Biochemist: How does the starting antibody Fv sit on its target, a bacterial UPF0033 domain-containing protein?

Target: MSDITPDLELDLRGLLCPMPMVKVSQNISSVPVGGVIRAIATDAGAMADIPAWAKSTGNELLQAEQVDSEYVFLVKRVK

Starting design: VH: DVQLQESGPSLVKPSQTLSLTCSVTGDSSSSNFWSWIRKFPGNRLEYMGFVLASGTKHYNPSLKSRISITRDTSKNQYYLDLNSVTTEDTATYYCANDDDDYWGQGTLVTVSA VL: DIVLTQSPATLSVTPGNSVSLSCRASQSVRDFLHWYQQKSHESPRLLIKYASQRVSGIPSRFSGSGSGTDFTLSINSVETEDFGMYFCQQTLELPFTFGGGTKLEIK

Predicted complex (target, then binder):
Amino acid sequence: MSDITPDLELDLRGLLCPMPMVKVSQNISSVPVGGVIRAIATDAGAMADIPAWAKSTGNELLQAEQVDSEYVFLVKRVK
Amino acid sequence: DVQLQESGPSLVKPSQTLSLTCSVTGDSSSSNFWSWIRKFPGNRLEYMGFVLASGTKHYNPSLKSRISITRDTSKNQYYLDLNSVTTEDTATYYCANDDDDYWGQGTLVTVSA
Amino acid sequence: DIVLTQSPATLSVTPGNSVSLSCRASQSVRDFLHWYQQKSHESPRLLIKYASQRVSGIPSRFSGSGSGTDFTLSINSVETEDFGMYFCQQTLELPFTFGGGTKLEIK
């Protein structure tokens, strides 16, 4: 797996759809262009919402992975 | 910098549909969480709903079937439609983005016979 | 819906003094509580996000504290430009809701 150091970590556990994606969207401008957010969620809807958000907004999804009951995302701010 | 500007009628008759446009200009940082908020006389704020870049939408249940928020990505515009208005819908309407640093200046809509 | 109760409704202060504004939630909102300022004839301005995180460009005299149900916005050494309305907002549960506001006015 990639050994990427995030610029911002978001603990989104316990948040329900669509809130994990909303929080990622609200924080993406807080990292520099090329910067990375790591987000951890427990709602399965995040596995649909966050990738779709990244694609439609032109940000890069570096990783979306399920580990047990948690979903871990690495998102890179593109521009 | 992002700039938001509401446009639409300032006076609407009861039972009509209130339609507003939010035009977005300037350098967006890829944030596409766009919302409508209104402020009633007496300084009460109500979050009306939002649309996300993915197309996901949420409407305040208090507005249910009366509200529609839509997006035209090719024009960088967002729209609010509120059906069957009454005088209780008189308010200043704001559009805002998810950075919360960017609000439109607001547009007063009066609902009056 | 989560109800946010702000107190006091009006707070009169002499410039230079410090004040605290209260926001109480009807159920836990964790740290998903934000503070806005709205001056006359202006749009709301975000001051504090997630209970305690001051937004870039906001003067250091503004600070936020609290979690769960009890939150405080503190303004050290109030300046004349600080007078206006202050609102709290929760974003833990939809629909997002605002408090009723506190008017900060000159004594």

Structural biologist: Every structure and binding effect here is computed, not measured. Numbering is sequential along each chain, and antibody residues are marked VH or VL.

The Fv covers a mostly helical face. VH Phe50, VL Phe96 and VH Leu52 meet the target's hydrophobic Pro18, Met19 and Met21, respectively. VH Phe33 lies against target Val22 and Gln26, and VH Asn32 against Thr57. VL Phe32 covers target Leu15 and Lys23, VL Tyr50 touches Lys23 and hydrogen-bonds to Gln26, and VL Arg30 bonds to the Arg13 backbone.

Biochemist: What happens with VH p.Asn32Asp, p.Asp98Glu and p.Asp99Asn, plus VL p.Leu92Ile?

Structural biologist: This mutant is predicted to bind better and becomes the running best. The pose shifts, and VH Asp32 trades target Thr57 for hydrogen bonds to Ser25 and Trp53. Previously glancing contacts firm up: VH Asn99 bonds to the target's Gln26 backbone, and VL Ile92 settles against Leu15. VH Glu98 still only grazes Gln26. No single mutation can take the credit.

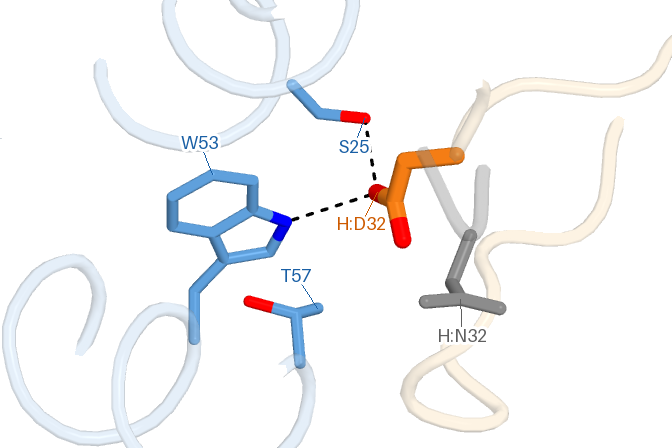
VH p.Asn32Asp near target Ser25, Trp53 and Thr57, with the old side chain gray, the new one orange and target residues blue. Here and below, any dashes link polar atoms that lie close in one sampled model; the discussion ignores those that don't recur across predictions.

Biochemist: And VH p.Asp100Asn with VL p.Arg30Lys?

Structural biologist: Predicted binding is about the same, so neither is kept. VH Asn100 loses the hydrogen bond to target Ser29. VL Lys30 holds the target's Arg13 backbone but drops arginine's links to Asp11, including a salt bridge. New bonds from VH Asn99 to target Ser25 and Ser29 may compensate.

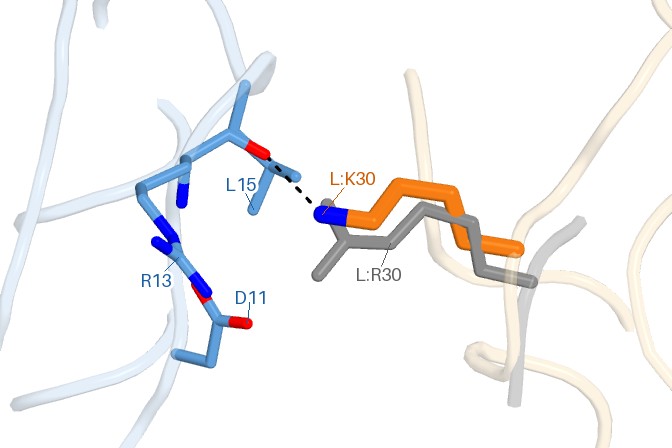
VL p.Arg30Lys beside target Asp11, Arg13 and Leu15.

Biochemist: What about VL p.Phe96Lys?

Structural biologist: It is predicted to bind far worse. Phenylalanine rests against target Met19, whereas the mutant cannot be placed reliably. A charge probably suits that hydrophobic spot poorly.

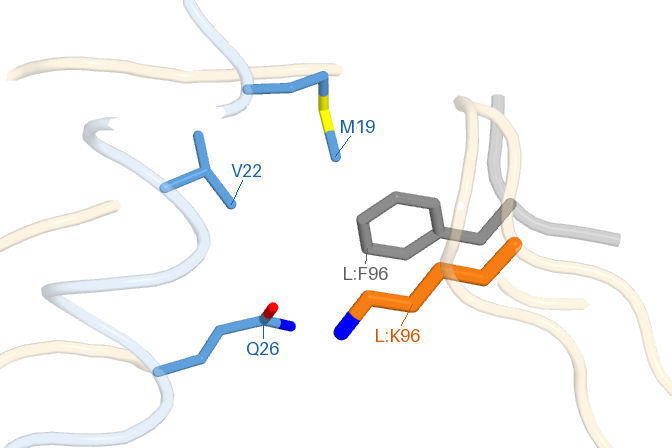
VL p.Phe96Lys with target Met19, Val22 and Gln26.

Biochemist: How does VH p.Asp100Met fare?

Structural biologist: It is predicted to bind better and is carried forward. Aspartate's hydrogen bond to target Ser29 goes, and methionine finds no lasting partner, so local contacts don't explain the gain. Elsewhere, VH His58 meets target Pro18 and VH Glu98 bonds to Ser25, while VH Asp32 exchanges its hydrogen bonds for contact with Thr57.

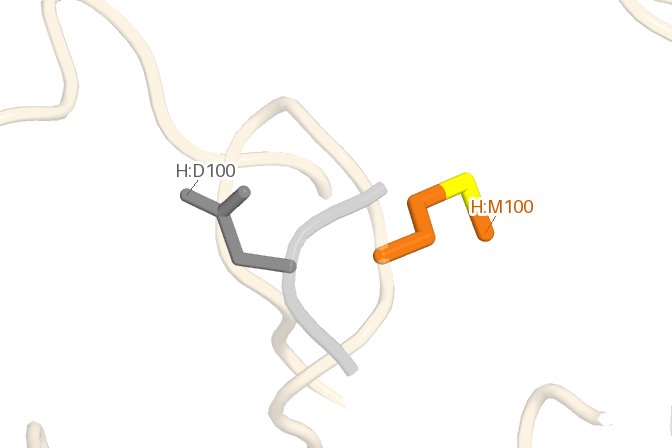
VH p.Asp100Met, with the previous binder overlaid on the new pose.

Biochemist: What of VH p.Asn99Ser with VL p.Glu93Gly?

Structural biologist: The pair is predicted to bind far worse than the running best. The shorter VH Ser99 loses asparagine's hold on the target's Gln26 backbone. VL Glu93 only brushes target Met19, but glycine removes that touch and may loosen the loop. Either could be responsible.

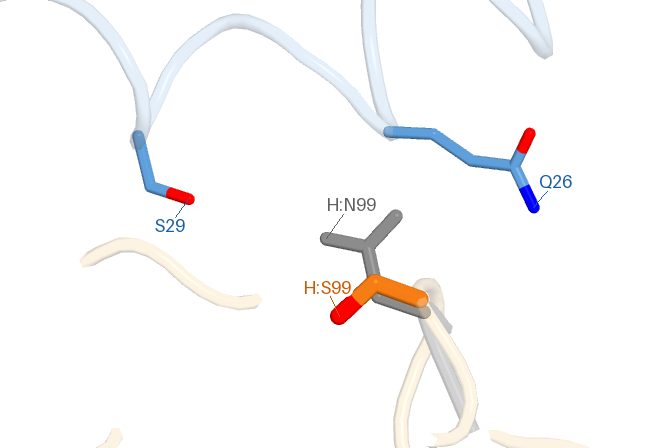
VH p.Asn99Ser near target Gln26 and Ser29.

Biochemist: And VH p.Phe33Gln with VL p.Tyr50Thr?

Structural biologist: Far worse binding is predicted. VH Gln33 hydrogen-bonds to target Gln26 but gives up the ring's contact with Val22. VL Thr50 loses the bond that tyrosine now makes to target Asn27. The new contacts apparently cannot make up for losing both aromatics.

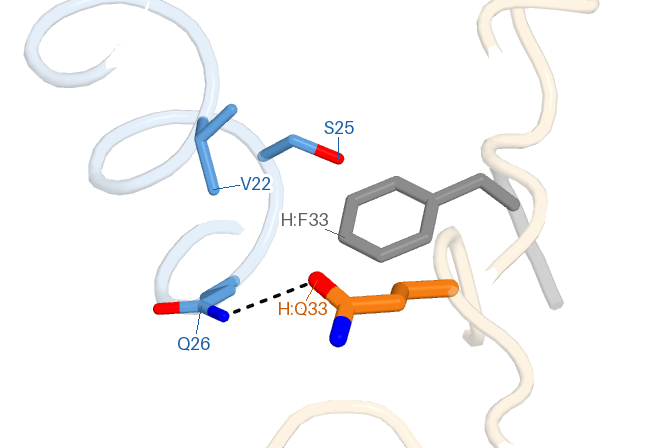
VH p.Phe33Gln beside target Val22, Ser25 and Gln26.

Biochemist: Suppose VH p.Phe33Glu comes with VL p.Thr91Arg?

Structural biologist: That mutant is predicted to bind far worse, and its placement is uncertain. VH Glu33 puts a charge where a ring covers target Val22. VL Arg91 replaces a hydrogen-bond partner of target Lys23 with a like charge, which plausibly repels it.

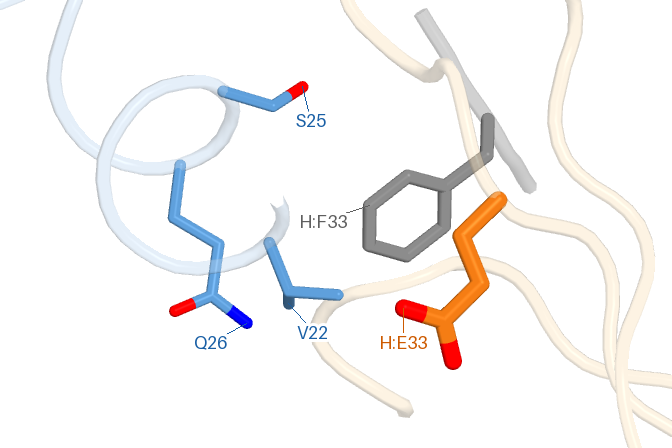
VH p.Phe33Glu with target Val22, Ser25 and Gln26.

Biochemist: What do VL p.Tyr50Trp and p.Leu94Asp do?

Structural biologist: They make predicted binding far worse. VL Trp50 leans against target Asn27 without tyrosine's hydrogen bond. VL Asp94 largely abandons leucine's contact with target Pro18 and Met19, a nonpolar patch unlikely to welcome a carboxylate.

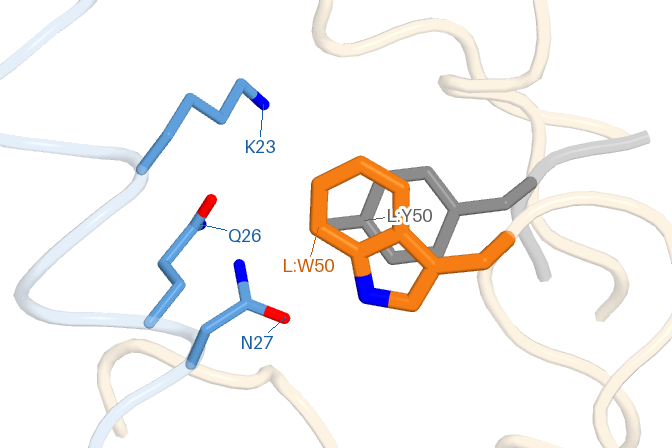
VL p.Tyr50Trp near target Lys23, Gln26 and Asn27.

Biochemist: How about VH p.Asp32Ser, p.Phe33Arg and p.Leu52Tyr, with VL p.Phe96Ile?

Structural biologist: This combination is predicted to bind far worse. The replaced residues cover target Thr57, Val22, Gln26, Met21 and Met19, and no dependable pose emerges for the mutant. Arginine beside Val22 is one suspect, but nothing isolates it.

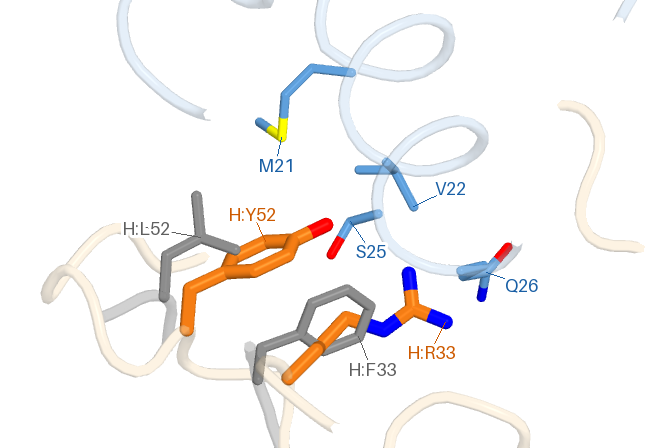
VH p.Phe33Arg and p.Leu52Tyr overlaid on the earlier pose, with target Met21, Val22, Ser25 and Gln26.

Biochemist: And VH p.Thr56Phe alone?

Structural biologist: It is predicted to bind worse. Threonine has no persistent contact, while phenylalanine reaches target Pro18 and Met21. However, VH His58 loses Pro18, and VH Glu98 and Asn99 lose bonds to target Ser25 and Gln26. The ring seems to disturb more than it adds.

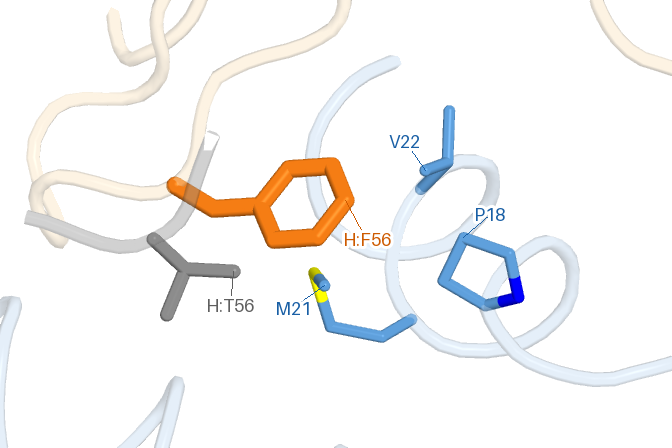
VH p.Thr56Phe beside target Pro18, Met21 and Val22.

Biochemist: What follows from VH p.Asp32Gln and p.Phe50Leu?

Structural biologist: Binding is predicted to be worse. VH Gln32 touches target Thr57 as aspartate does, and VH Leu50 loses only a faint contact with Val22. These small changes don't clearly explain the decline.

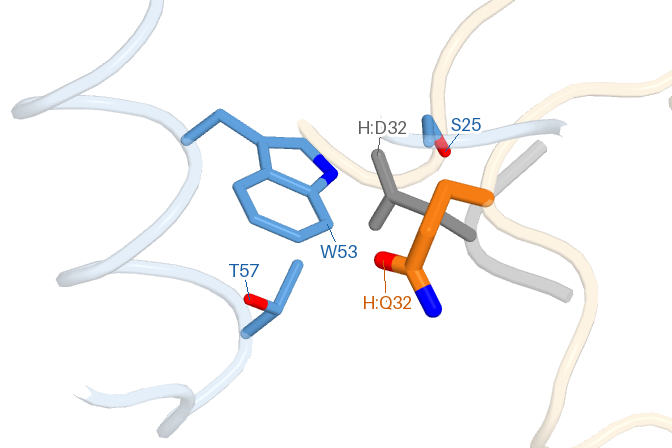
VH p.Asp32Gln with target Ser25, Trp53 and Thr57.

Biochemist: And VL p.Phe32Leu with p.Ile92Asp?

Structural biologist: The prediction is far worse binding, with no trustworthy pose. Both replaced residues cover target Leu15, and the ring also lines Lys23. Shrinking one and charging the other probably undoes that hydrophobic cover.

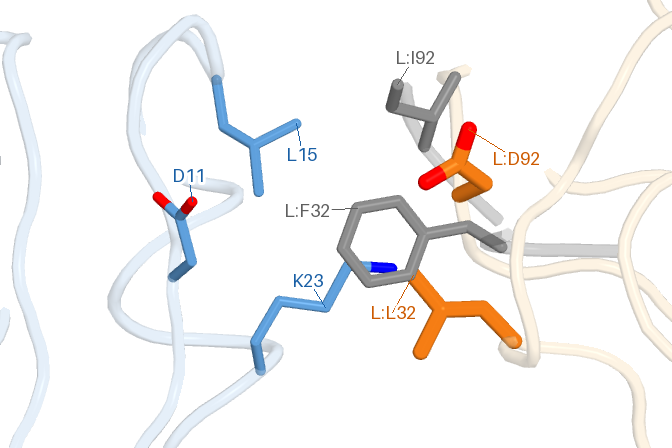
VL p.Phe32Leu and p.Ile92Asp near target Asp11, Leu15 and Lys23.

Biochemist: What about VL p.Arg30Ile with the reversion p.Ile92Leu?

Structural biologist: This mutant is predicted to bind far worse. VL Ile30 cannot make arginine's bonds to target Asp11 and Arg13, and VL Leu92 merely skims Leu15 and Met19. Both changes appear to loosen the hold on the target's loop.

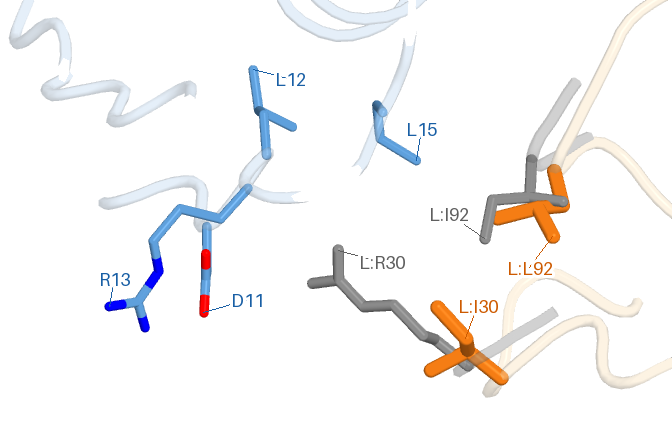
VL p.Arg30Ile and p.Ile92Leu beside target Asp11, Leu12, Arg13 and Leu15.

Biochemist: And VL p.Ile92Trp?

Structural biologist: Predicted binding is far worse. Tryptophan keeps target Leu15 and adds Gly14, but contacts rearrange elsewhere: VH His58 leaves target Pro18, and VH Glu98 loses its bond to Ser25. The bulk may nudge the whole Fv out of position.

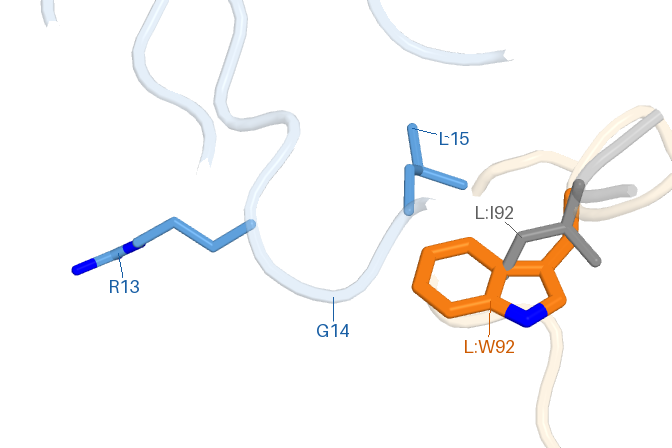
VL p.Ile92Trp with target Arg13, Gly14 and Leu15.

Biochemist: How do VH p.Leu52Phe and VL p.Phe32Tyr fare?

Structural biologist: The mutant is predicted to bind better and becomes the running best. VH Phe52 extends leucine's contact with target Met21 to Ser25 and Trp53. VL Tyr32 retains target Leu15 and Lys23. VH Asp32 regains its bond to Ser25, though VL Arg30 loses its salt bridge. The broader reach of VH Phe52 may explain the gain, but the mutations aren't separated.

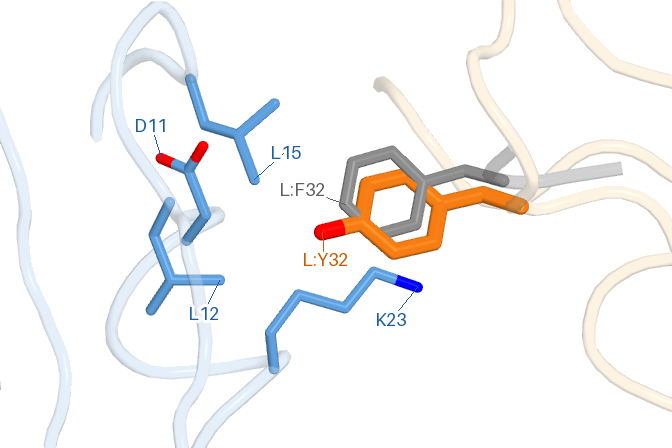
VL p.Phe32Tyr near target Asp11, Leu12, Leu15 and Lys23.

Biochemist: What about VH p.Phe33Met with VL p.Thr91Asp?

Structural biologist: Predicted binding is essentially unchanged, so the running best stands. VH Met33 keeps target Val22 but loses Gln26. VL Asp91 turns a hydrogen bond with target Lys23 into a salt bridge and also bonds to Gln26. Gains and losses may cancel.

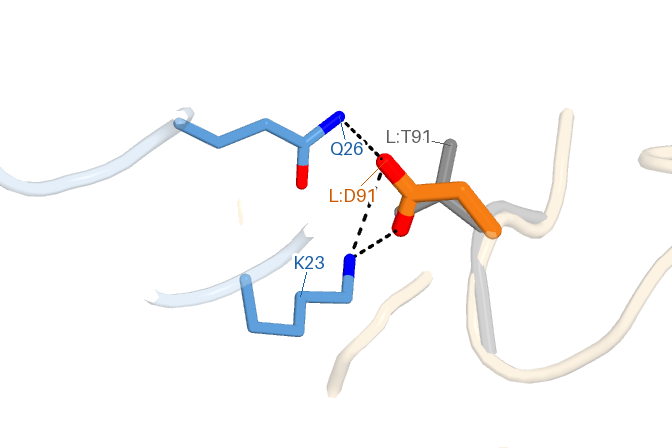
VL p.Thr91Asp beside target Lys23 and Gln26.

Biochemist: Which design is best overall?

Structural biologist: The one carrying VH p.Asn32Asp, p.Leu52Phe, p.Asp98Glu, p.Asp99Asn and p.Asp100Met, with VL p.Phe32Tyr and p.Leu92Ile. It is predicted to bind far better than the start, with a confidently modelled interface.

Final design: VH: DVQLQESGPSLVKPSQTLSLTCSVTGDSSSSDFWSWIRKFPGNRLEYMGFVFASGTKHYNPSLKSRISITRDTSKNQYYLDLNSVTTEDTATYYCANENMDYWGQGTLVTVSA VL: DIVLTQSPATLSVTPGNSVSLSCRASQSVRDYLHWYQQKSHESPRLLIKYASQRVSGIPSRFSGSGSGTDFTLSINSVETEDFGMYFCQQTIELPFTFGGGTKLEIK

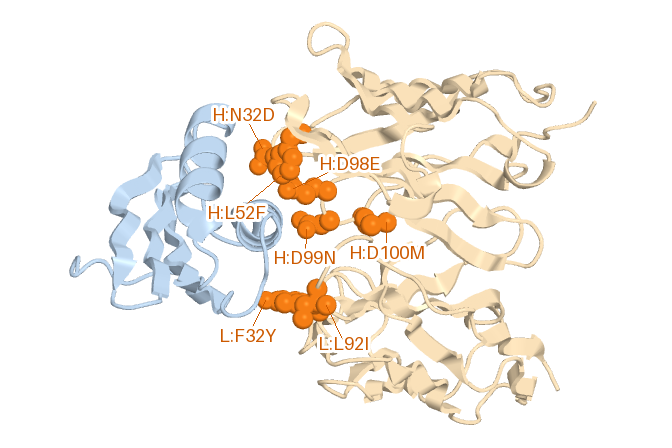
The final complex, with the target pale blue, the binder pale orange and side chains that differ from the start as orange spheres.

Biochemist: So what does this target want from a binder?

Structural biologist: The predictions favor a hydrophobic center: VL Leu94 and Phe96 over the target's Pro18 and Met19 patch, VH Phe52 across Met21 and Trp53, and a nonpolar VH residue 33 against Val22. Around target Leu15, they favor an aromatic at VL 32 and isoleucine at VL 92.

Polar partners surround that center. VH Asp32, Glu98 and Asn99 serve target Ser25 and Gln26, and VL Tyr50 serves Asn27. A basic VL residue 30 suits the target's Arg13 backbone, and threonine, or perhaps aspartate, at VL 91 suits Lys23. Methionine is favored over aspartate at VH 100, for unclear reasons.

The predictions argue against charges on the hydrophobic patch, a positive residue facing target Lys23, and large rings at VH 56 or VL 92, where added contacts come with losses elsewhere. Preferences drawn from combined mutations remain the least certain.